The target was the DUF2314 domain-containing protein from Rhizobiaceae, possibly a single domain of it.

Target sequence: MRFAIDILDEAGNNRIYIGVPLGIAEGKLRVQLKDGEAKFDVHRITDWFQIDQAQPQGRGKLIA

Starting nanobody binder, numbered sequentially along the chain: EVQLVESGGGLVQPGGSLRLSCAASGFTFSNYAMSWVRQAPGKGLEWVATIIQRVDYIDYVDSVKGRFTISRDNAKKSLYLQMNSLRAEDTAVYYCAARLFRGFGGGGESDYRGQGTLVTVSS

Computed backbone of the complex, before any changes:
């Protein structure tokens, strides 16, 4: 399951990452990216949605 | 008002080609992830392909890899699907879909789907 994840960086810019969520621990989301694993502060996630989802109607949910 | 209008469907023999188009209006096209989804007769919706130009991302469902090519033209606000080596299993209504990342400030609805265009692959 591959997701697009919108992250608000420290400079206030939205950055989009594509990857597979591996789990949430200690307020961070672990994601398997193309180039390796990354961790993102959950509080910086502004949006996300599953890319390979056939029913794109309705809003994507923020990661809980 | 956001509109997505698909075109280019029709009847084609197995092994043939079609190019689908999707004309978009009513939103800032470059801020959206664009996808094709399809629904075969009597089946559920199936994701086909997605393009997200901001991050140079393209991917396809395995069954169409190497045969279908998704592309977009932001100046024309258009999404395309080039379908080659068509098979009977590709028969479906094809829908253009758009998804806005909420962090880019698009108020209102963030997800849209067009009315679809029918592709029939039959001898």
């Amino acid at each position: 399951m591959r997701f697009a994840i919108d992250i608000l960086d420290e400079a206030g810019n939205n950055r989009i990452y594509i990857g597979v969520p591996l789990g949430i621990a200690e307020g961070k989301l672990r994601v398997q990216l193309k180039d390796g694993e990354a961790k993102f502060d959950v509080h910086r996630i502004t949006d996300w949605f599953q890319i390979d989802q056939a029913q794109p109607q309705g809003r994507g949910k923020l990661i809980a | 008002e956001v509109q997505l209008v698909e075109s280019g469907g029709g009847l084609v023999q197995p092994g043939g080609s079609l190019r689908l188009s999707c004309a978009a209006s009513g939103f800032t096209f470059s801020n959206y992830a664009m996808s094709w989804v399809r629904q075969a007769p009597g089946k559920g919706l199936e994701w086909v392909a997605t393009i997200i130009q901001r991050v140079d991302y393209i991917d396809y469902v395995d069954s169409v890899k190497g045969r279908f090519t998704i592309s977009r033209d932001n100046a024309k606000k258009s999404l395309y699907l080039q379908m080659n080596s068509l098979r009977a299993e590709d028969t479906a209504v094809y829908y253009c879909a758009a998804r806005l990342f909420r962090g880019f400030g698009g108020g209102g609805e963030s997800d849209y789907r067009g009315q679809g265009t029918l592709v029939t692959v039959s001898s």

All structures and binding outcomes described here were predicted by computation, and none was measured in an assay.

Design 1 introduced Tyr57Phe + Leu100Phe and was predicted to be tolerated, scoring about level with the starting binder, which remained the parent. Without its hydroxyl, CDR2 residue 57 lost contact with target Arg2 but still lay against target Ile18 and Ile51, suggesting that the ring was the useful part. In CDR3, either side chain at position 100 only grazed target Asp47.

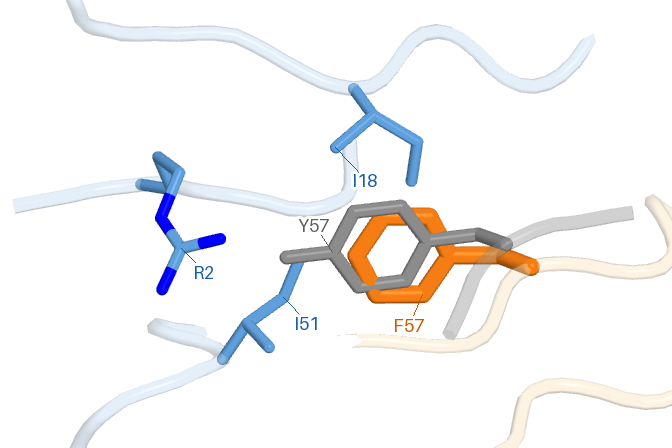
Tyr57Phe is shown with target Arg2, Ile18 and Ile51 (old side chain gray, new orange, target residues blue). Dashes in these pictures mark polar contacts in a single prediction; the text follows the consensus of the predictions, so the two can differ.

Design 2, Gly103Arg + Asp111Val, was superior by the score and became the parent. In CDR3, Gly103 had offered target Asp6 a backbone hydrogen bond, whereas arginine formed a salt bridge with it and also reached target Asn14. Val111 kept the contact with target Pro56, a nonpolar ring that plausibly suited valine better than aspartate. The pose shifted, binder Arg99 gained a salt bridge to target Asp47, and binder Phe101 left target Asp6. This comparison could not apportion credit between the changes.

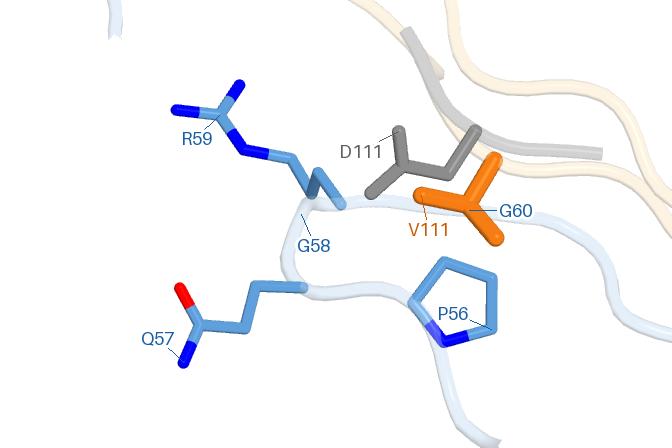
Asp111Val is shown beside the target loop from Pro56 to Gly60.

Design 3 carried Val55Ile + Arg103Lys, which was predicted to be tolerated but did not displace the parent. In CDR2, Ile55 covered target Ile16 and Ile18 as valine had. Lys103 stayed against target Asn14 but lacked the salt bridge to target Asp6, so a positive charge nearby may have sufficed without direct pairing.

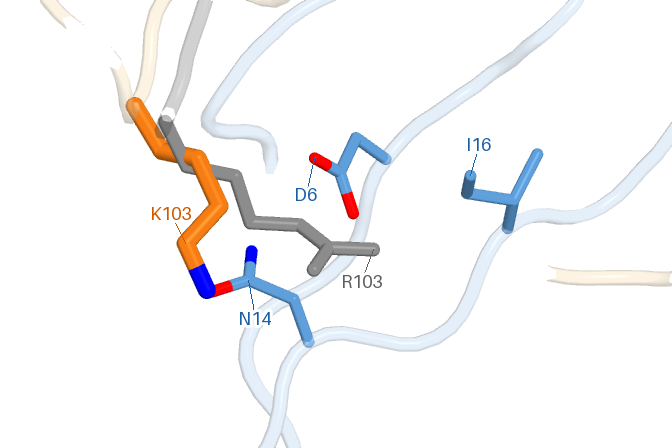
Arg103Lys is shown with target Asp6, Asn14 and Ile16.

For design 4, Val55Lys + Arg99Ile, the predicted effect was strongly negative. No reliable pose emerged, leaving only the parent's contacts to interpret. Lysine put a charge where binder Val55 had met the hydrophobic target Ile16 and Ile18, and Ile99 could not supply the salt bridge to target Asp47. Either change might have been responsible.

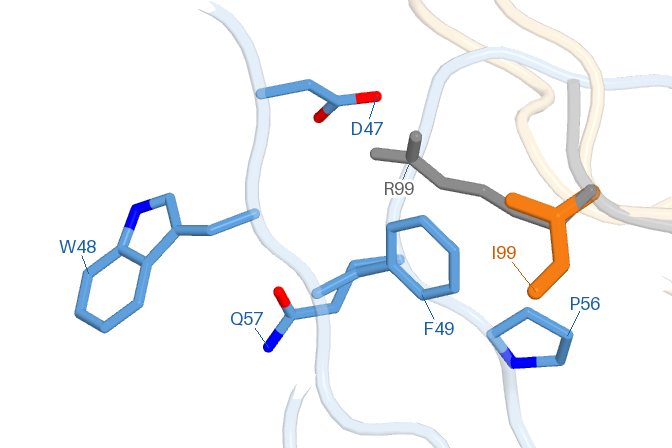
Arg99Ile is overlaid on the parent's pose near target Asp47, Trp48 and Phe49.

Design 5, Arg103Met + Tyr112Phe, was inferior by the score. Met103 retained contact with target Asn14 but not Asp6, while CDR3 residue 112 remained at the fringe, near target Lys61. Methionine is long and flexible like lysine but uncharged, which pointed to the lost charge as the likelier cause.

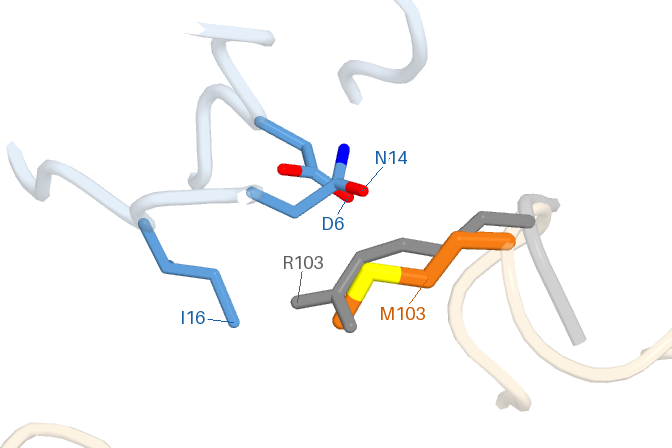
Arg103Met is shown with target Asp6, Asn14 and Ile16.

Design 6 combined Thr50Val + Tyr57Met in CDR2 and was predicted to be damaging. Val50 still touched target Ile51, but Met57 abandoned target Arg2 and Ile51 to lie on Ile16 and Ile18. Binder Arg54 and Val55 lost their contacts with that isoleucine pair, although new contacts formed elsewhere. Removing the aromatic ring may have disturbed the loop's packing, but a contribution from Thr50Val could not be excluded.

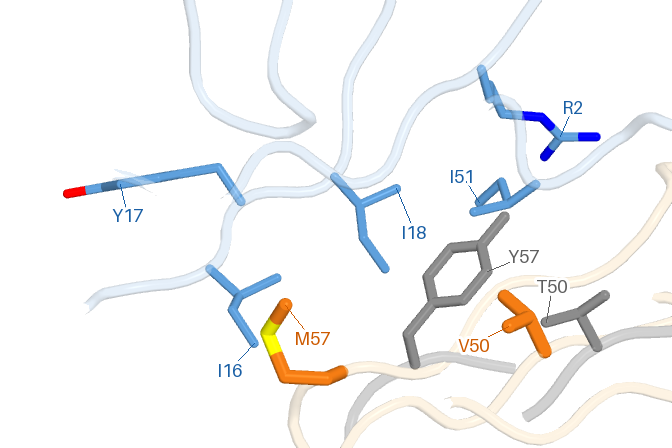
Thr50Val + Tyr57Met is shown with target Arg2, Ile16, Tyr17, Ile18 and Ile51.

In design 7, Arg103Gly + Ser110Gly had a negative predicted effect. Gly103 recovered its backbone hydrogen bond to target Asp6 but gave up the salt bridge and the packing on target Asn14. The adjacent binder Arg102 also lost its hold on target Asp47. Residue 110 stayed peripheral, though the added glycines may have loosened CDR3.

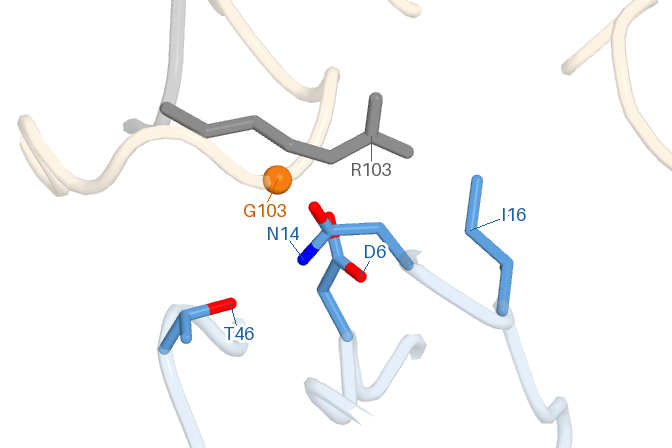
Arg103Gly is shown with target Asp6, Asn14, Ile16 and Thr46.

Design 8 made the single change Arg103Ala and was inferior by the score. The short methyl group scarcely reached target Asp6, Asn14 and Thr46, and a new hydrogen bond from binder Arg54 to the backbone of target Asn14 did not compensate. This isolated the Arg103 side chain as a contributor to predicted binding.

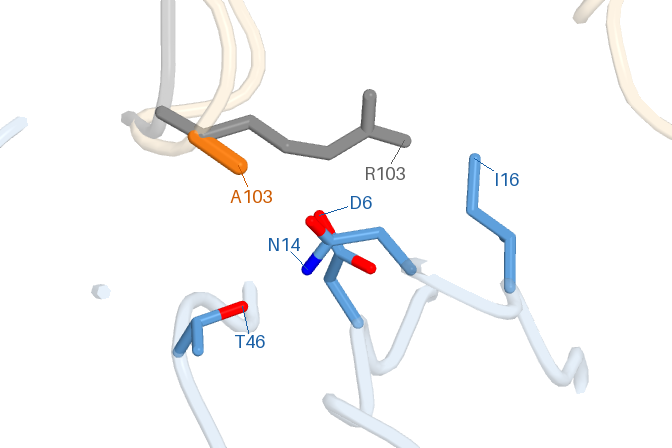
Arg103Ala is shown with target Asp6, Asn14, Ile16 and Thr46.

Design 9, Ala33Leu + Glu109Trp, was predicted to be severely damaging, and the binder could not be placed with confidence. In the parent, CDR1 Ala33 sat against target Phe49, where leucine may have been too large. CDR3 Glu109 had only brushed target Arg59, but a bulky indole there could also have interfered.

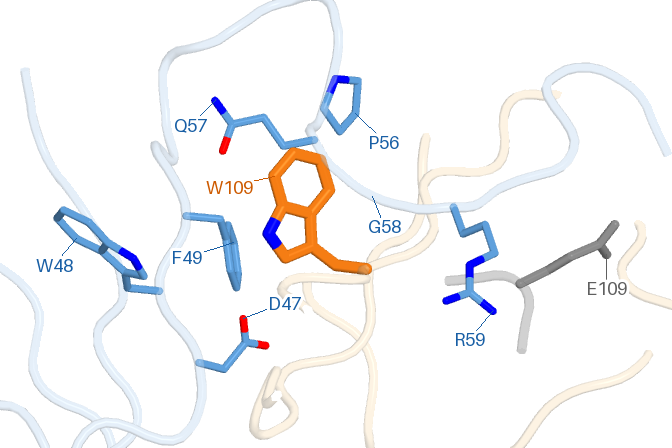
Glu109Trp is overlaid on the parent's pose with target Asp47 to Phe49 and Pro56 to Arg59.

Design 10, Arg99Tyr + Phe101Glu, was far inferior by the score and gave no dependable pose. Tyr99 removed the charge that had paired with target Asp47. Binder Phe101 had covered target Ala4, Ile16 and Phe49, a nonpolar patch where burying a carboxylate would probably be costly. Both changes were plausible causes.

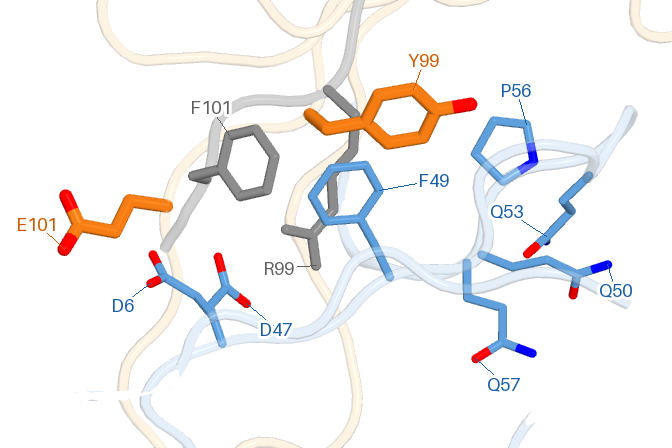
Arg99Tyr + Phe101Glu is shown with target residues including Asp6, Asp47 and Phe49.

The predicted effect of design 11, Leu100Ile + Phe101His, was strongly negative, and its placement was uncertain. Binder position 100 had hardly engaged the target and had already accepted phenylalanine, so suspicion fell on His101. Its ring is aromatic but smaller and more polar, and likely made a poor partner for target Ala4, Ile16 and Phe49.

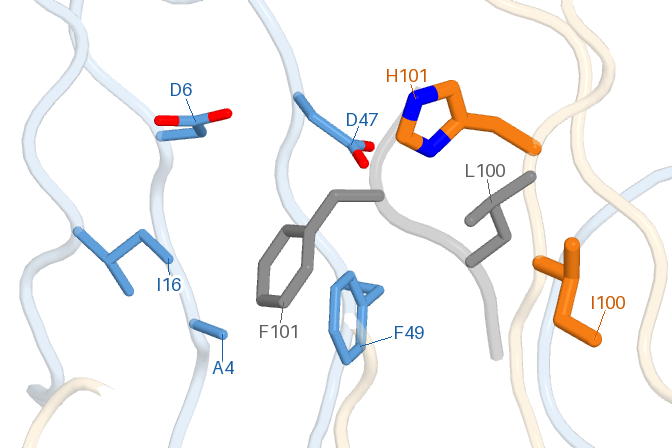
Leu100Ile + Phe101His is overlaid on the parent's pose with target Ala4, Asp6, Ile16, Asp47 and Phe49.

Design 12, Leu100Pro + Glu109Val, was roughly neutral by the score, and the parent was retained. Pro100 only skimmed target Asp47, as leucine had, and residue 109 exchanged a glancing contact with target Arg59 for one with Gly60. Neither binder side chain appeared to carry much of the interface.

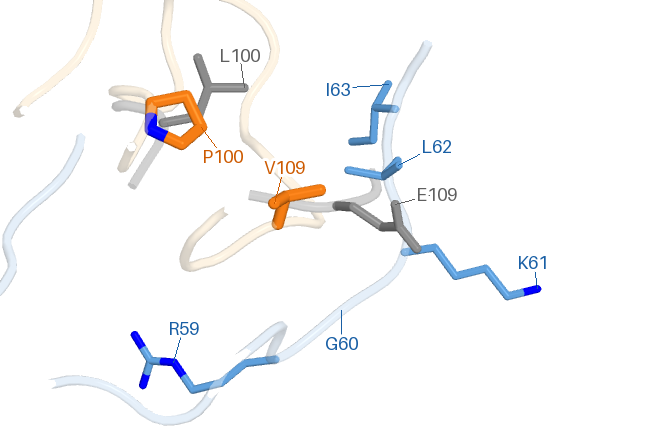
Leu100Pro + Glu109Val is shown with target Arg59 to Ile63.

Design 13 paired Val55Ile + Arg99Trp and was predicted to be highly damaging, with no trustworthy pose. Because Val55Ile had been tolerated in design 3, Trp99 was the probable cause. An indole could in principle lie against target Phe49, but it could not replace the salt bridge to target Asp47.

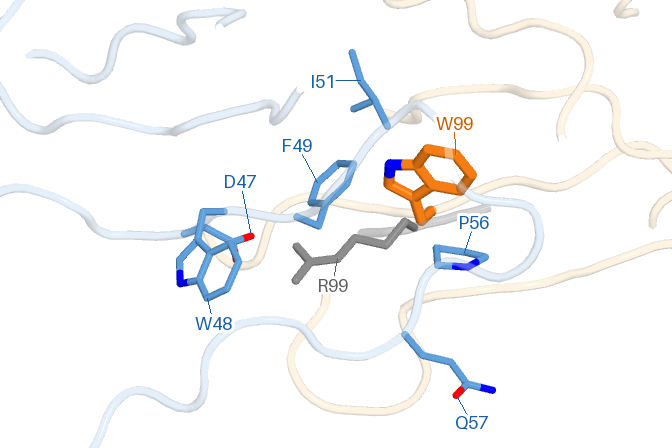
Arg99Trp is shown with target residues including Asp47, Trp48, Phe49 and Ile51.

Design 14, Arg99Thr alone, was far inferior by the score and yielded no convincing complex. Replacing this binder arginine was therefore enough to cause a large loss. Short, neutral threonine presumably could neither pair with target Asp47 nor extend across target Phe49.

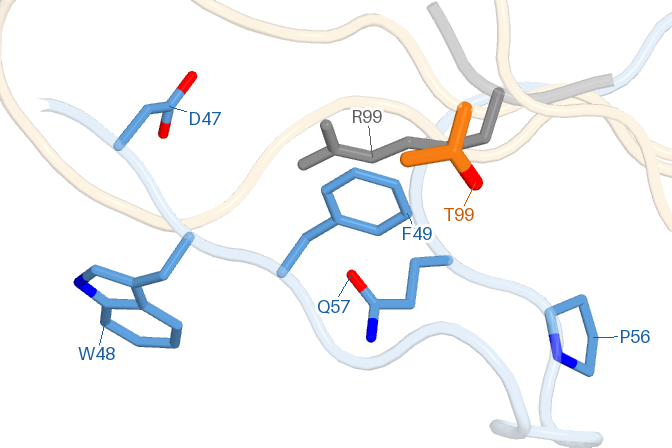
Arg99Thr is shown with target Asp47, Trp48, Phe49, Pro56 and Gln57.

In design 15, Arg99Phe + Tyr112Gln had a strongly negative predicted effect, and the pose was unresolved. Binder Tyr112 had made only marginal contact with target Lys61, so the loss of Arg99 was the simpler explanation. As with the other rings tried there, hydrophobic bulk near target Phe49 seemed no substitute for a charge facing target Asp47.

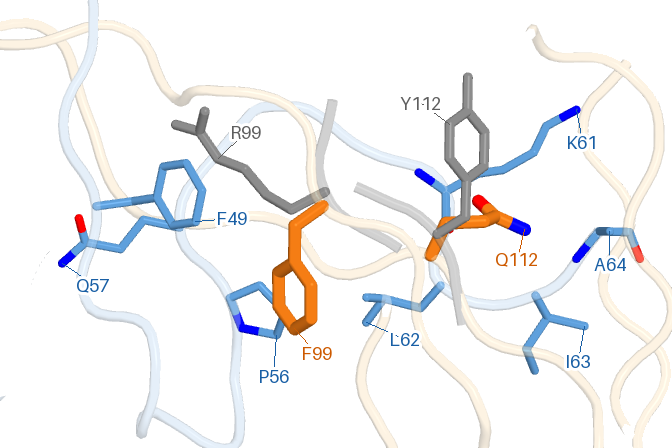
Arg99Phe + Tyr112Gln is overlaid on the parent's pose with target residues including Phe49, Pro56 and Lys61.

Design 16, Thr28Tyr, was predicted to be advantageous and became the parent, with Arg103 and Val111 carried along. Neither threonine nor tyrosine at this CDR1 position touched the target consistently, so the contacts did not explain the gain.

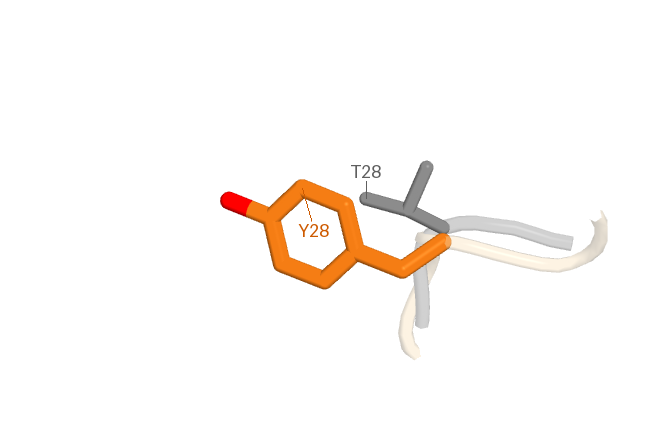
Thr28Tyr is shown with no target residue near enough to draw.

Design 17, Arg103Ile + Glu109Leu, was far inferior to the new parent by the score. Ile103 rested on target Asn14 but lost both the packing and the salt bridge with target Asp6, while Leu109 lightly touched target Gln57 and Arg59. The direction matched the other uncharged replacements at binder position 103, although the contacts did not account for the larger drop.

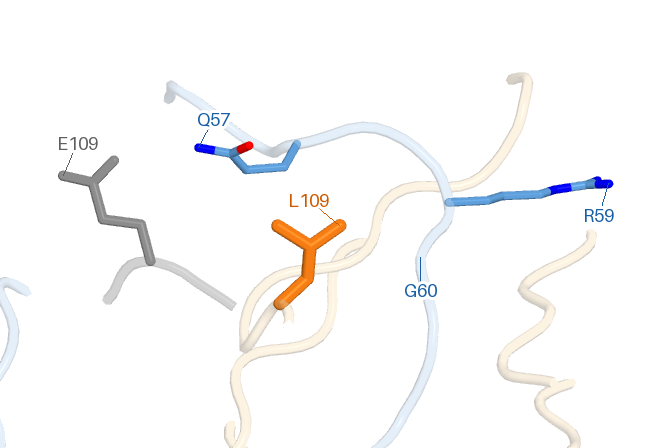
Glu109Leu is shown with target Gln57, Arg59 and Gly60, with the parent overlaid on the new pose.

For design 18, Tyr32Gly + Ile52Val, the predicted effect was positive, and both changes were kept. CDR1 residue 32 had no persistent target contact before or after. In CDR2, the smaller Val52 lay against target Ile18 instead of Ile51, and binder Thr50 gained a hydrogen bond to the backbone of target Ile51. Binder Trp47 traded packing on target Ile51 for Ala54, and binder Val111 left target Gln55. Trimming the side chains may have let CDR2 settle more closely, but neither change was tested alone.

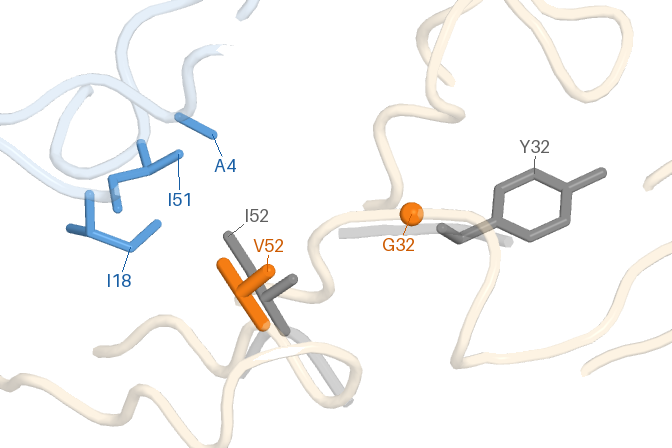
Tyr32Gly + Ile52Val is shown with target Ala4, Ile18 and Ile51.

Design 18 was the best overall, carrying Thr28Tyr + Tyr32Gly + Ile52Val + Gly103Arg + Asp111Val. It was far superior to the starting binder by the score, and its interface was predicted with moderate confidence.

Final sequence: EVQLVESGGGLVQPGGSLRLSCAASGFYFSNGAMSWVRQAPGKGLEWVATIVQRVDYIDYVDSVKGRFTISRDNAKKSLYLQMNSLRAEDTAVYYCAARLFRRFGGGGESVYRGQGTLVTVSS

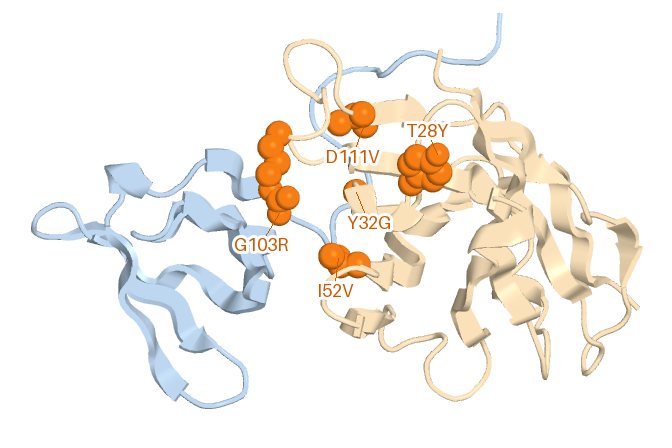
The whole final complex is shown with the target pale blue, the binder pale orange and side chains that differ from the start as orange spheres.

Overall, the predictions favored a CDR3 that covered the target's hydrophobic strand surface and offered positive charges to the aspartates beside it. Binder Arg99 paired with target Asp47 and lay on Phe49, and binder Phe101 supplied a nonpolar ring for target Ala4, Ile16 and Phe49. Binder position 103 did best with a cation near target Asp6, either arginine or, apparently, lysine. In CDR2, an aromatic residue at 57 and branched aliphatic residues at 52 and 55 suited the patch formed by target Ile16, Ile18 and Ile51. Binder Thr50 and framework Trp47 hydrogen-bonded to the backbone of target Ile51, and binder Arg102 engaged target Asp47, although none of these was varied alone.

The predictions disfavored replacing binder Arg99 or neutralizing position 103. On the weaker evidence of paired changes, they also argued against polar residues at 101, a charge at 55, loss of the ring at 57 and extra bulk at 33. The binder's peripheral positions 100 and 109 allowed some latitude, and tyrosine was favored at 28 despite lying outside the modelled interface.